# Substitutions in a nanobody designed against a Bacteroidota DUF3467 domain-containing protein

Target sequence: MENNNGQDNQIQIELPEDIAQGTYSNLAIIAHSSSEFVIDFVRILPGLPKAKVQSRIILTPEHAKRLLYALNENINRFESQNGPISADNSAGFLPPINNGPIGEA

Starting nanobody (VHH): QVQLQESGGGLVQPGGSLRLSCAASGFTVSSSDMSWVRQAPGEGREWVSGIAAVGGDKDYADSVKGRFTIARDNVKNTLYLLMDSLKSDDTAVYYCAKLNIISPVDPVEISVSWGQGTQVTVSS

Predicted starting complex, target first:
């Protein structure tokens, strides 16, 4: 009899209550070596002379690349529903992510 | 055109209270990282309190914790500083500040938009 259930290779993801509120960040500092990427998420408040790193995330190069792809796809979905994300500072336009021939009228 | 206009300052006795307002135009207060910063005569600027764009996380300098409250009103597009238990050391010009992020990654570049300030004087 091979009908023994309960052997489940899926991983359950739990979001603990003390994490669920999240950590706000408005700046990221990214560095890497040959073996890892480090992303430091920082919160800047205007006029505060020193900002502390709020969270440091360490990824393998492969996982960093997968995160980039996933974020890009989610940004594309957001812009499809809400229009292009724009910088309100106007000091630096973010270049279009998909830079190619568009709107050949 | 980001514009910030503070009001609500004045002369108050020690132990008194004031509410400062920062009316904003050209941006949405509810989605902006903002602070109150003060400058006493002959002193450098001192950060007082800030509120994060998302989630509304609030932070305070140790010198004002428990006495000051930062808040925003999304309908009026206005940032507030409620100041209680005022002391003579709180005498300063109070400025509203908005963070502008020009580049959030290398090279990091930010700027700050400031209001004109409102005078708070605490004296007996």
């Amino acid at each position: 009899m091979e009908n023994n259930n309960g052997q489940d290779n899926q991983i359950q993801i739990e979001l603990p209550e003390d994490i669920a509120q999240g950590t706000y960040s408005n700046l990221a500092i990214i560095a890497h070596s040959s073996s890892e990427f480090v992303i430091d998420f920082v919160r800047i408040l205007p006029g505060l002379p020193k900002a502390k790193v709020q969270s440091r995330i360490i990824l393998t190069p492969e996982h960093a690349k997968r995160l980039l792809y996933a974020l890009n796809e989610n940004i594309n979905r957001f812009e499809s529903q809400n229009g292009p994300i724009s910088a309100d500072n106007s000091a630096g336009f973010l270049p279009p992510i998909n830079n190619g021939p568009i709107g050949e009228a | 055109q980001v514009q910030l206009q503070e009001s609500g300052g004045g002369l108050v006795q020690p132990g008194g209270s004031l509410r400062l307002s920062c009316a904003a135009s050209g941006f949405t207060v509810s989605s902006s990282d903002m602070s109150w910063v003060r400058q006493a005569p002959g002193e450098g600027r001192e950060w007082v309190s800030g509120i994060a764009a998302v989630g509304g996380d609030k932070d305070y300098a140790d010198s004002v914790k428990g006495r000051f409250t930062i808040a925003r009103d999304n309908v009026k597009n206005t940032l507030y500083l409620l100041m209680d238990s005022l002391k003579s050391d709180d005498t300063a010009v109070y400025y509203c500040a908005k963070l502008n992020i020009i580049s959030p990654v290398d090279p990091v570049e930010i700027s700050v938009s400031w209001g004109q300030g409102t005078q708070v004087t605490v004296s007996s």

The site centred on target Tyr24, strand residues Asn26 and Leu27, and the loop from Arg43 to Leu48. Nanobody Ser35, Ala97, Leu99 and Val112 surrounded target Pro46, while framework Trp47 lay against target Gly47 and Leu48.

All structures and binding outcomes were computed, not measured. Numbering is sequential along each chain, and residues belong to the nanobody unless labelled as target. Each variant was compared with the reference, the best design up to that point.

## 1. D33Y+S35K

In CDR1, Asp33 hydrogen-bonded to target Tyr24 and Asn26, and Ser35 to the backbone of target Pro46. With D33Y+S35K, predicted binding became far worse. No reliable pose emerged; the larger side chains may have crowded the interface.

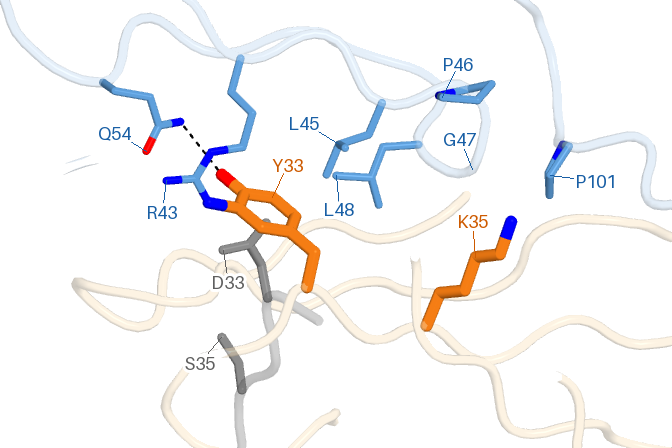
D33Y+S35K near target Leu45, Pro46 and Gly47, with old side chains gray, new ones orange and target residues blue. The close-ups each come from a single predicted structure, whose polar contacts are dashed; the description keeps to bonds found in a majority of the models.

## 2. D33L+P104F

D33L+P104F replaced the same aspartate and CDR3 Pro104, which touched target Leu27 and shared a backbone hydrogen bond with target Ala28. The prediction was severe impairment. The complex could not be modelled confidently, leaving lost polarity and added bulk as possible causes.

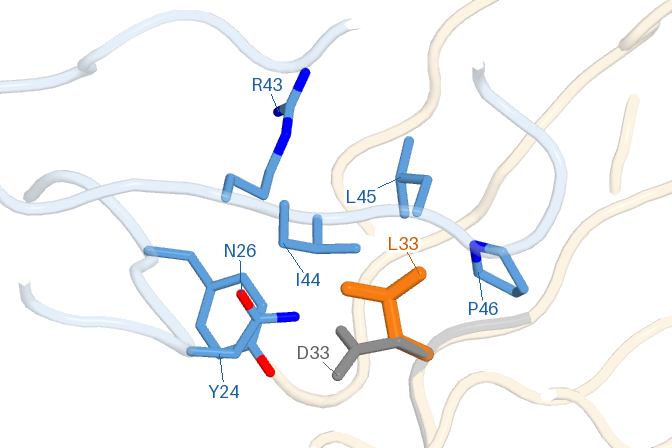
D33L beside target Tyr24 and Asn26.

## 3. G55R+D106G

Neither Gly55 in CDR2 nor Asp106 in CDR3 contacted the target consistently. With G55R+D106G in place, modelled binding was stronger, and this variant became the reference. Arg55 hydrogen-bonded to the backbone of target Gln21, whereas Gly106 found no partner. A shift in pose separated Val54 from target Tyr24 and broke the Pro104 backbone bond. Longer reach at 55 or flexibility at 106 may have helped.

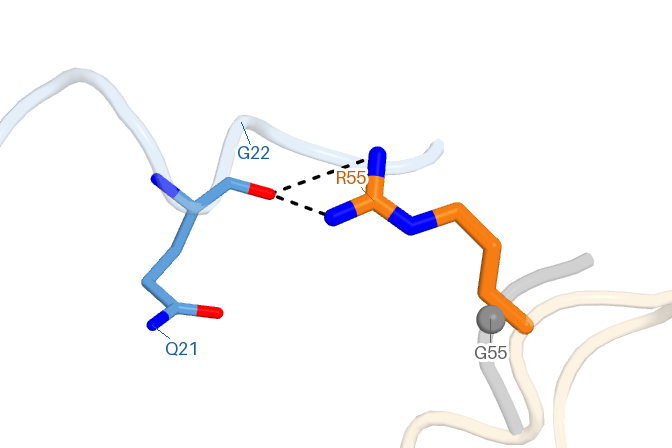
G55R beside target Gln21 and Gly22.

## 4. G50K+L99Y

G50K+L99Y altered Gly50 in CDR2, which grazed target Leu45, and Leu99 in CDR3, which rested against target Ile44 and Pro46. The computed change in binding was a large decrease. No dependable pose was found, perhaps because one or both positions lacked room.

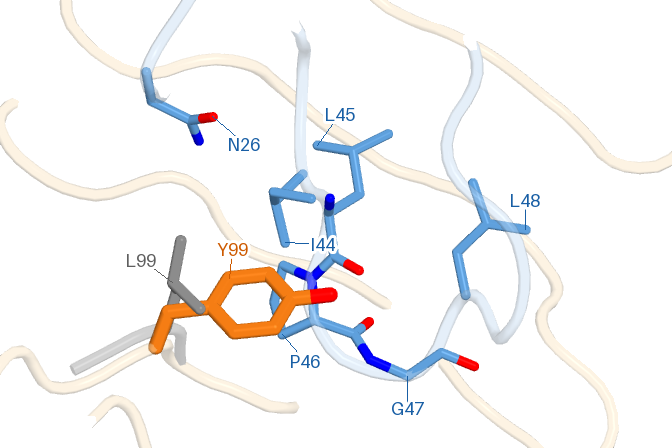
L99Y near target Ile44 and Pro46.

## 5. A52T+S103L

Ala52 in CDR2 lay against target Tyr24, while Ser103 in CDR3 had no regular partner. A52T+S103L looked like an improvement in the model and was carried forward. In a shifted pose, Thr52 touched target Tyr24 and Arg43, Leu103 brushed target Asn89, and Asp59 gained a salt bridge to target Arg43. Fuller engagement of that arginine may have contributed.

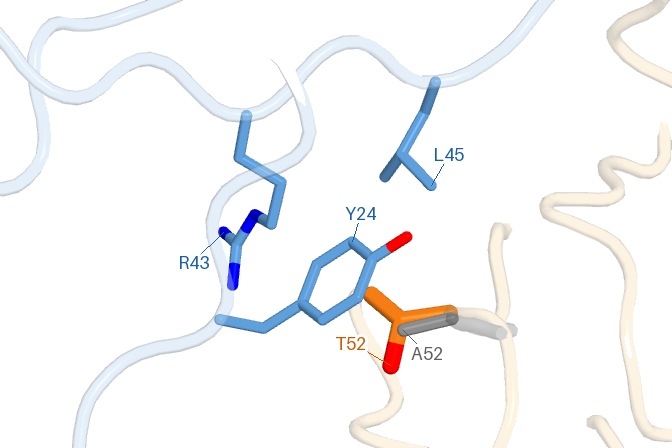
A52T near target Tyr24, Arg43 and Leu45.

## 6. T52S+R55Y

Thr52 contacted target Tyr24 and Arg43, and Arg55 bonded to the backbone of target Gln21. In the model, T52S+R55Y left the nanobody no better or worse at binding and was not retained. Ser52 still touched target Tyr24 and hydrogen-bonded to target Arg43, while Tyr55 only skimmed target Gln21. One hydrogen bond may have compensated for the other.

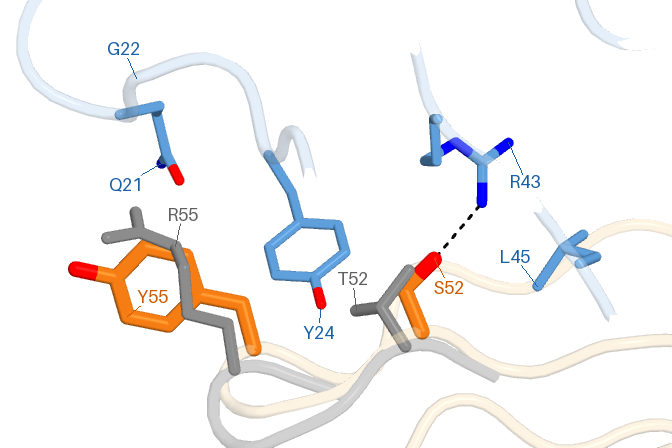
T52S+R55Y near target Gln21, Tyr24 and Arg43.

## 7. M34L+D59Y

Met34 in CDR1 lightly touched target Leu45 and Pro46, and Asp59 in CDR2 paired with target Arg43. With M34L+D59Y, predicted binding improved, giving a new reference. Tyr59 hydrogen-bonded to target Arg43 and packed against it and target Leu45, while Leu34 remained peripheral. Framework Val37 and Trp114 gained contact with target Gly47. Added nonpolar packing plausibly outweighed the lost salt bridge.

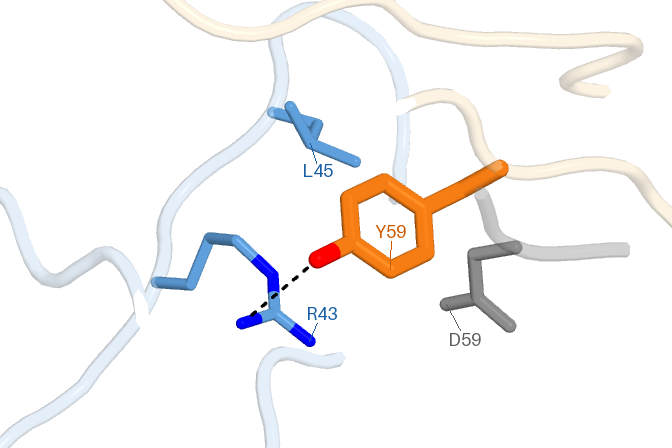
D59Y beside target Arg43 and Leu45.

## 8. S35M+L103Y

S35M+L103Y replaced Ser35, which bonded to and packed against target Pro46, and Leu103, which now grazed target Leu94. The computed verdict was severe impairment. No trustworthy pose resulted; methionine lacks serine's hydroxyl and may have been too long for this position.

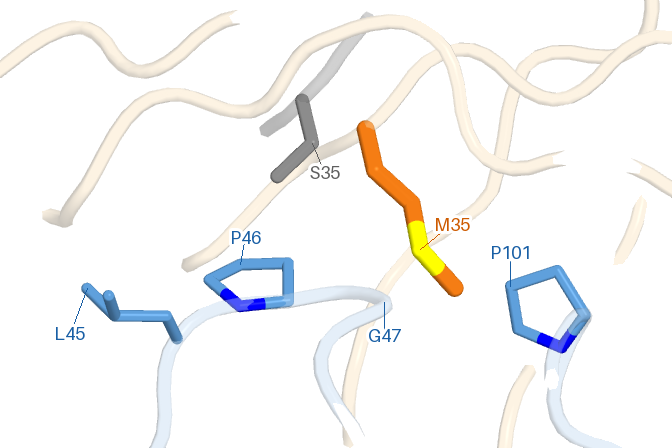
S35M near target Leu45, Pro46 and Gly47.

## 9. D33N+K98N

Asp33 bonded to target Tyr24 and Asn26, while Lys98 in CDR3 scarcely reached target Pro46. With D33N+K98N in place, predicted binding was weaker than for the reference. The pose moved, and Asn33 kept only target Tyr24 as a partner; Asn98 remained marginal. The lost bond was not necessarily responsible, since replacing Lys98 could have altered the base of CDR3.

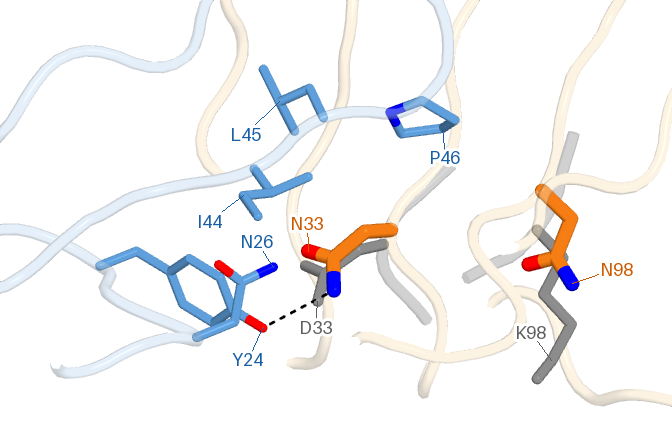
D33N+K98N near target Tyr24, Asn26 and Pro46.

## 10. R55G+I102R

R55G+I102R removed Arg55, the partner of target Gln21, and Ile102 in CDR3, which covered target Asn26, Leu27 and Ile44. The predicted effect on binding was a decrease. Gly55 made no lasting contact, Arg102 lay against target Asp88, and the shifted pose drew Val37 and Trp114 off target Gly47. Val54 and Ile101 regained contacts. A charge probably suited this largely nonpolar patch poorly, although losing Arg55 may also have mattered.

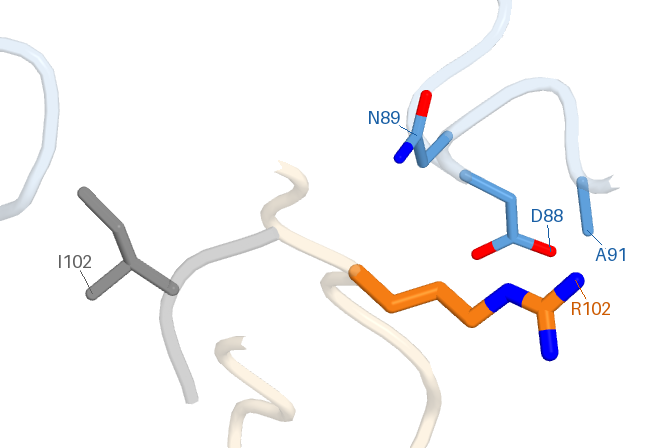
I102R near target Asp88, Asn89 and Ala91.

## 11. S35T+D57E

Ser35 bonded to the backbone of target Pro46, and Asp57 in CDR2 brushed target Tyr24. S35T+D57E looked like a large step backward in the model. Thr35 kept the bond and added contact with target Leu45, while Glu57 made only glancing contacts. However, Val37 and Trp114 lost target Gly47, and Ala97 lost target Pro46. The shift suggested that even one extra methyl group could unseat the target loop, though D57E was not excluded.

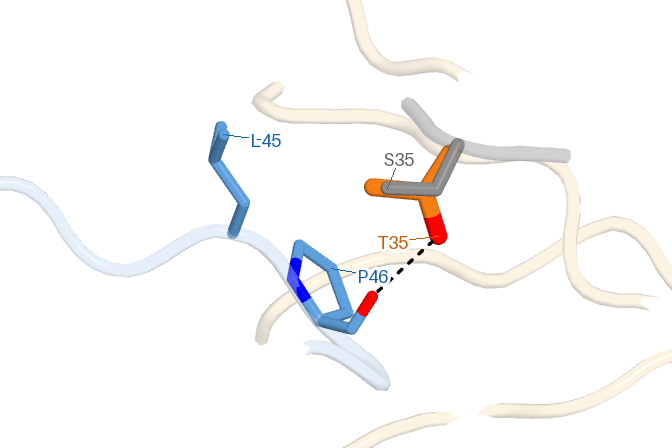
S35T beside target Leu45 and Pro46.

## 12. A53V+L99V

Ala53 in CDR2 grazed target Tyr24, and Leu99 packed against target Ile44 and Pro46. In the model, A53V+L99V left the nanobody far worse at binding. Both valines kept those partners, so their own contacts did not explain the result. The pose shifted, however: Val54 gained target Tyr24, but Ile102 lost target Leu27 and Ile44, and Trp114 lost target Gly47. The damage may thus have been indirect.

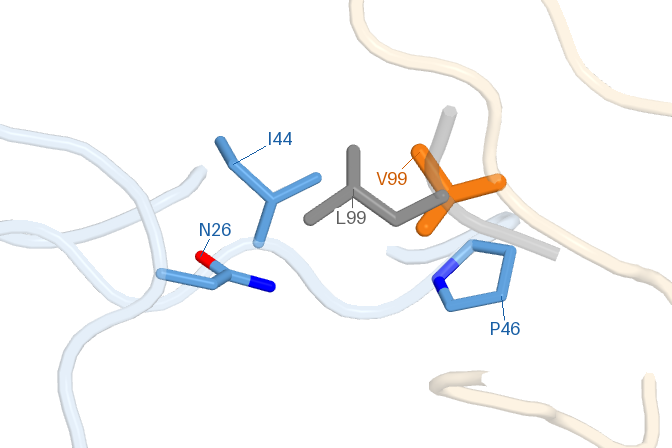
L99V near target Asn26, Ile44 and Pro46.

## 13. D33T+E109I

Asp33 bonded to target Tyr24 and Asn26, whereas Glu109 in CDR3 had no persistent contact. With D33T+E109I, predicted binding stayed about where it was, and the reference stood. In an adjusted pose, Thr33 bonded to target Tyr24 and, with Trp47, packed against target Leu45; Ile109 skimmed target Leu94. The new packing may have offset the missing bond to target Asn26.

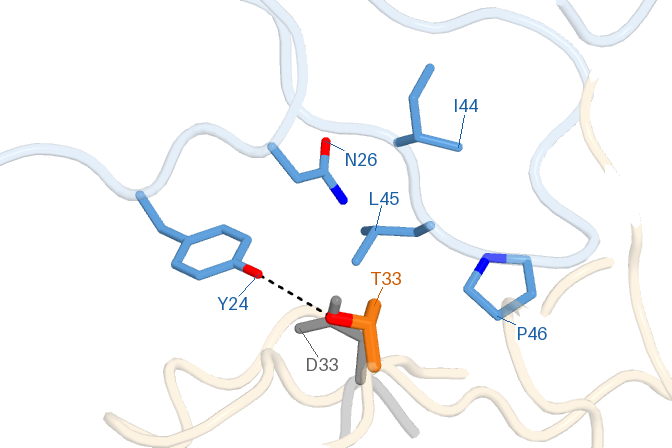
D33T near target Tyr24, Asn26 and Leu45.

## 14. G106H+E109I

G106H+E109I replaced Gly106, which lightly touched target Gly100 and Pro101, and the unengaged Glu109. The prediction was essentially no change, and neither substitution was kept. The pose shifted, with Ile109 against target Ile97 and His106 lacking a steady partner. These CDR3 positions appeared peripheral.

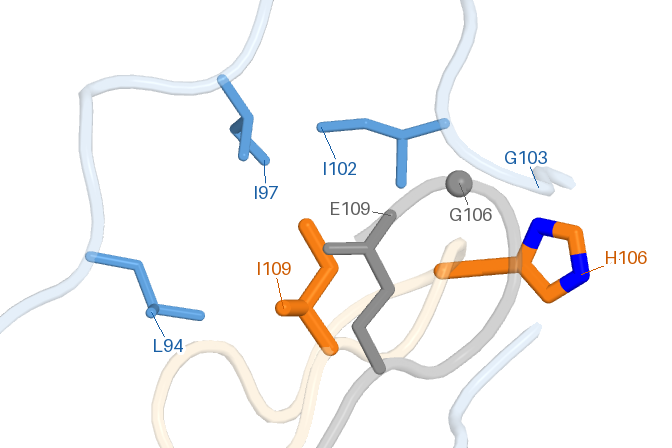
G106H+E109I near target Leu94 and Ile97.

## 15. G50S+I51D

In CDR2, Gly50 now had no consistent contact, and Ile51 just reached target Leu45. With G50S+I51D in place, computed binding was weaker. Ser50 met target Leu45, Asp51 found no partner, and Val37, Ala97 and Ile102 each lost packing as the pose moved. Crowding at 50, or a charge at the normally inward-facing position 51, could have been responsible.

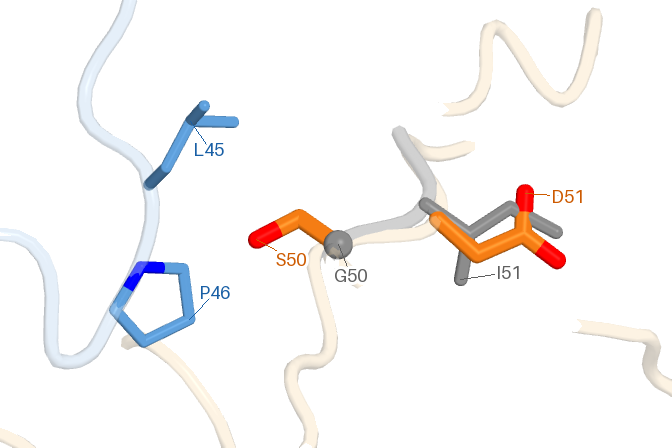
G50S+I51D near target Leu45 and Pro46.

## 16. S35T+V112W

S35T+V112W enlarged Ser35 and CDR3 Val112, both of which packed against target Pro46. The predicted change in binding was a steep decrease. The nanobody could not be placed reliably. Crowding around the proline was plausible, as every variant enlarging Ser35 fared far worse, although each carried a second substitution.

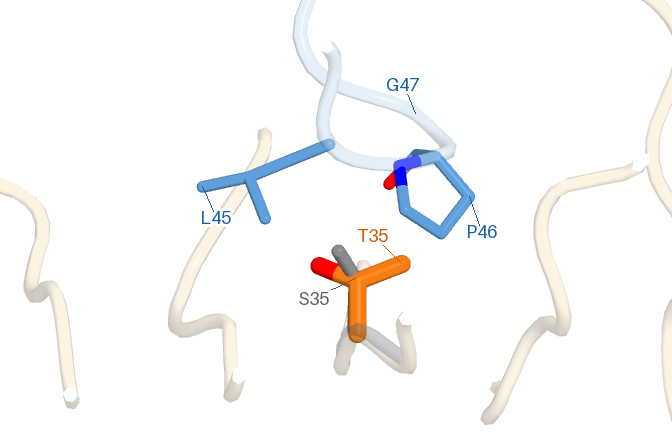
S35T near target Leu45, Pro46 and Gly47.

## 17. Y59V+L103I

Tyr59 engaged target Arg43 and Leu45, and Leu103 grazed target Leu94. Y59V+L103I looked neutral in the model and was not adopted. In a shifted pose, Val59 retained target Leu45, Thr52 picked up target Arg43, and Ile103 brushed target Asn89. Nonpolar contact at 59 may therefore have mattered more than tyrosine's hydrogen bond.

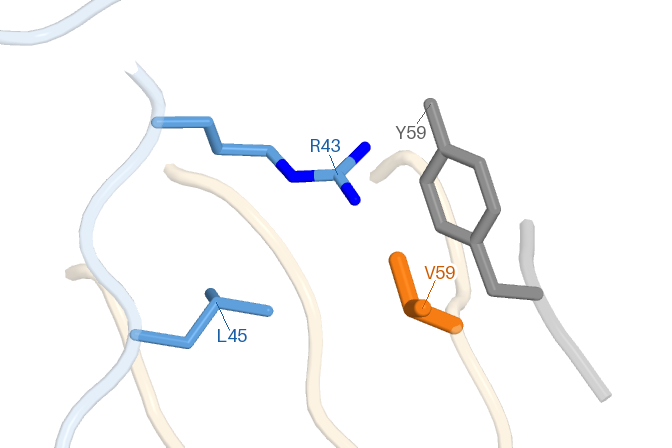
Y59V beside target Arg43 and Leu45.

## Final design and preferences of the target

The best design was variant 7, which combined G55R+D106G, A52T+S103L and M34L+D59Y. It was predicted to bind far better than the starting nanobody, with moderate confidence in the modelled interface.

Final sequence: QVQLQESGGGLVQPGGSLRLSCAASGFTVSSSDLSWVRQAPGEGREWVSGITAVRGDKYYADSVKGRFTIARDNVKNTLYLLMDSLKSDDTAVYYCAKLNIILPVGPVEISVSWGQGTQVTVSS

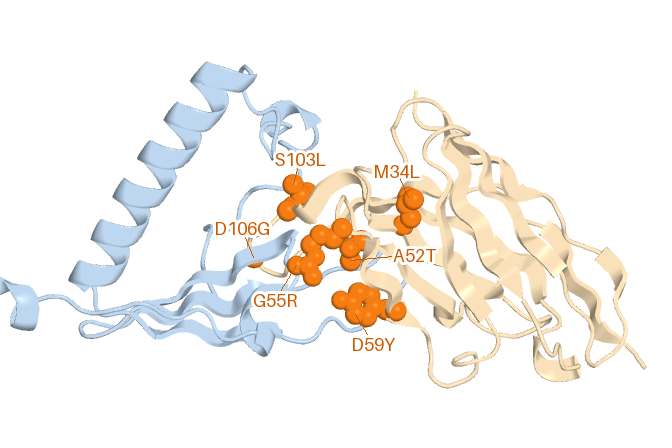
The final complex, with the target pale blue, the nanobody pale orange and side chains differing from the start as orange spheres.

The predictions favored a close fit around target Pro46 and Gly47: a small hydrogen-bonding Ser35, nonpolar Ala97, Leu99 and Val112, and framework Val37, Trp47 and Trp114. Nearby, aliphatic Ile102, Val108 and Ile110 covered the patch formed by target Leu27 and Ile44.

Around target Tyr24 and Arg43, they favored short polar side chains, Asp or Thr at 33 and Thr or Ser at 52, together with Tyr or Val at 59 against target Leu45. Arg55 reached target Gln21, although its hydrogen bond appeared replaceable. Positions 106 and 109 tolerated change.

Because substitutions came in pairs, individual effects remained inferences. With that caveat, the predictions argued against enlarging Ser35, Gly50 or Val112, resizing Leu99, placing bulky hydrophobic residues at 33, or introducing charges at 51 or 102.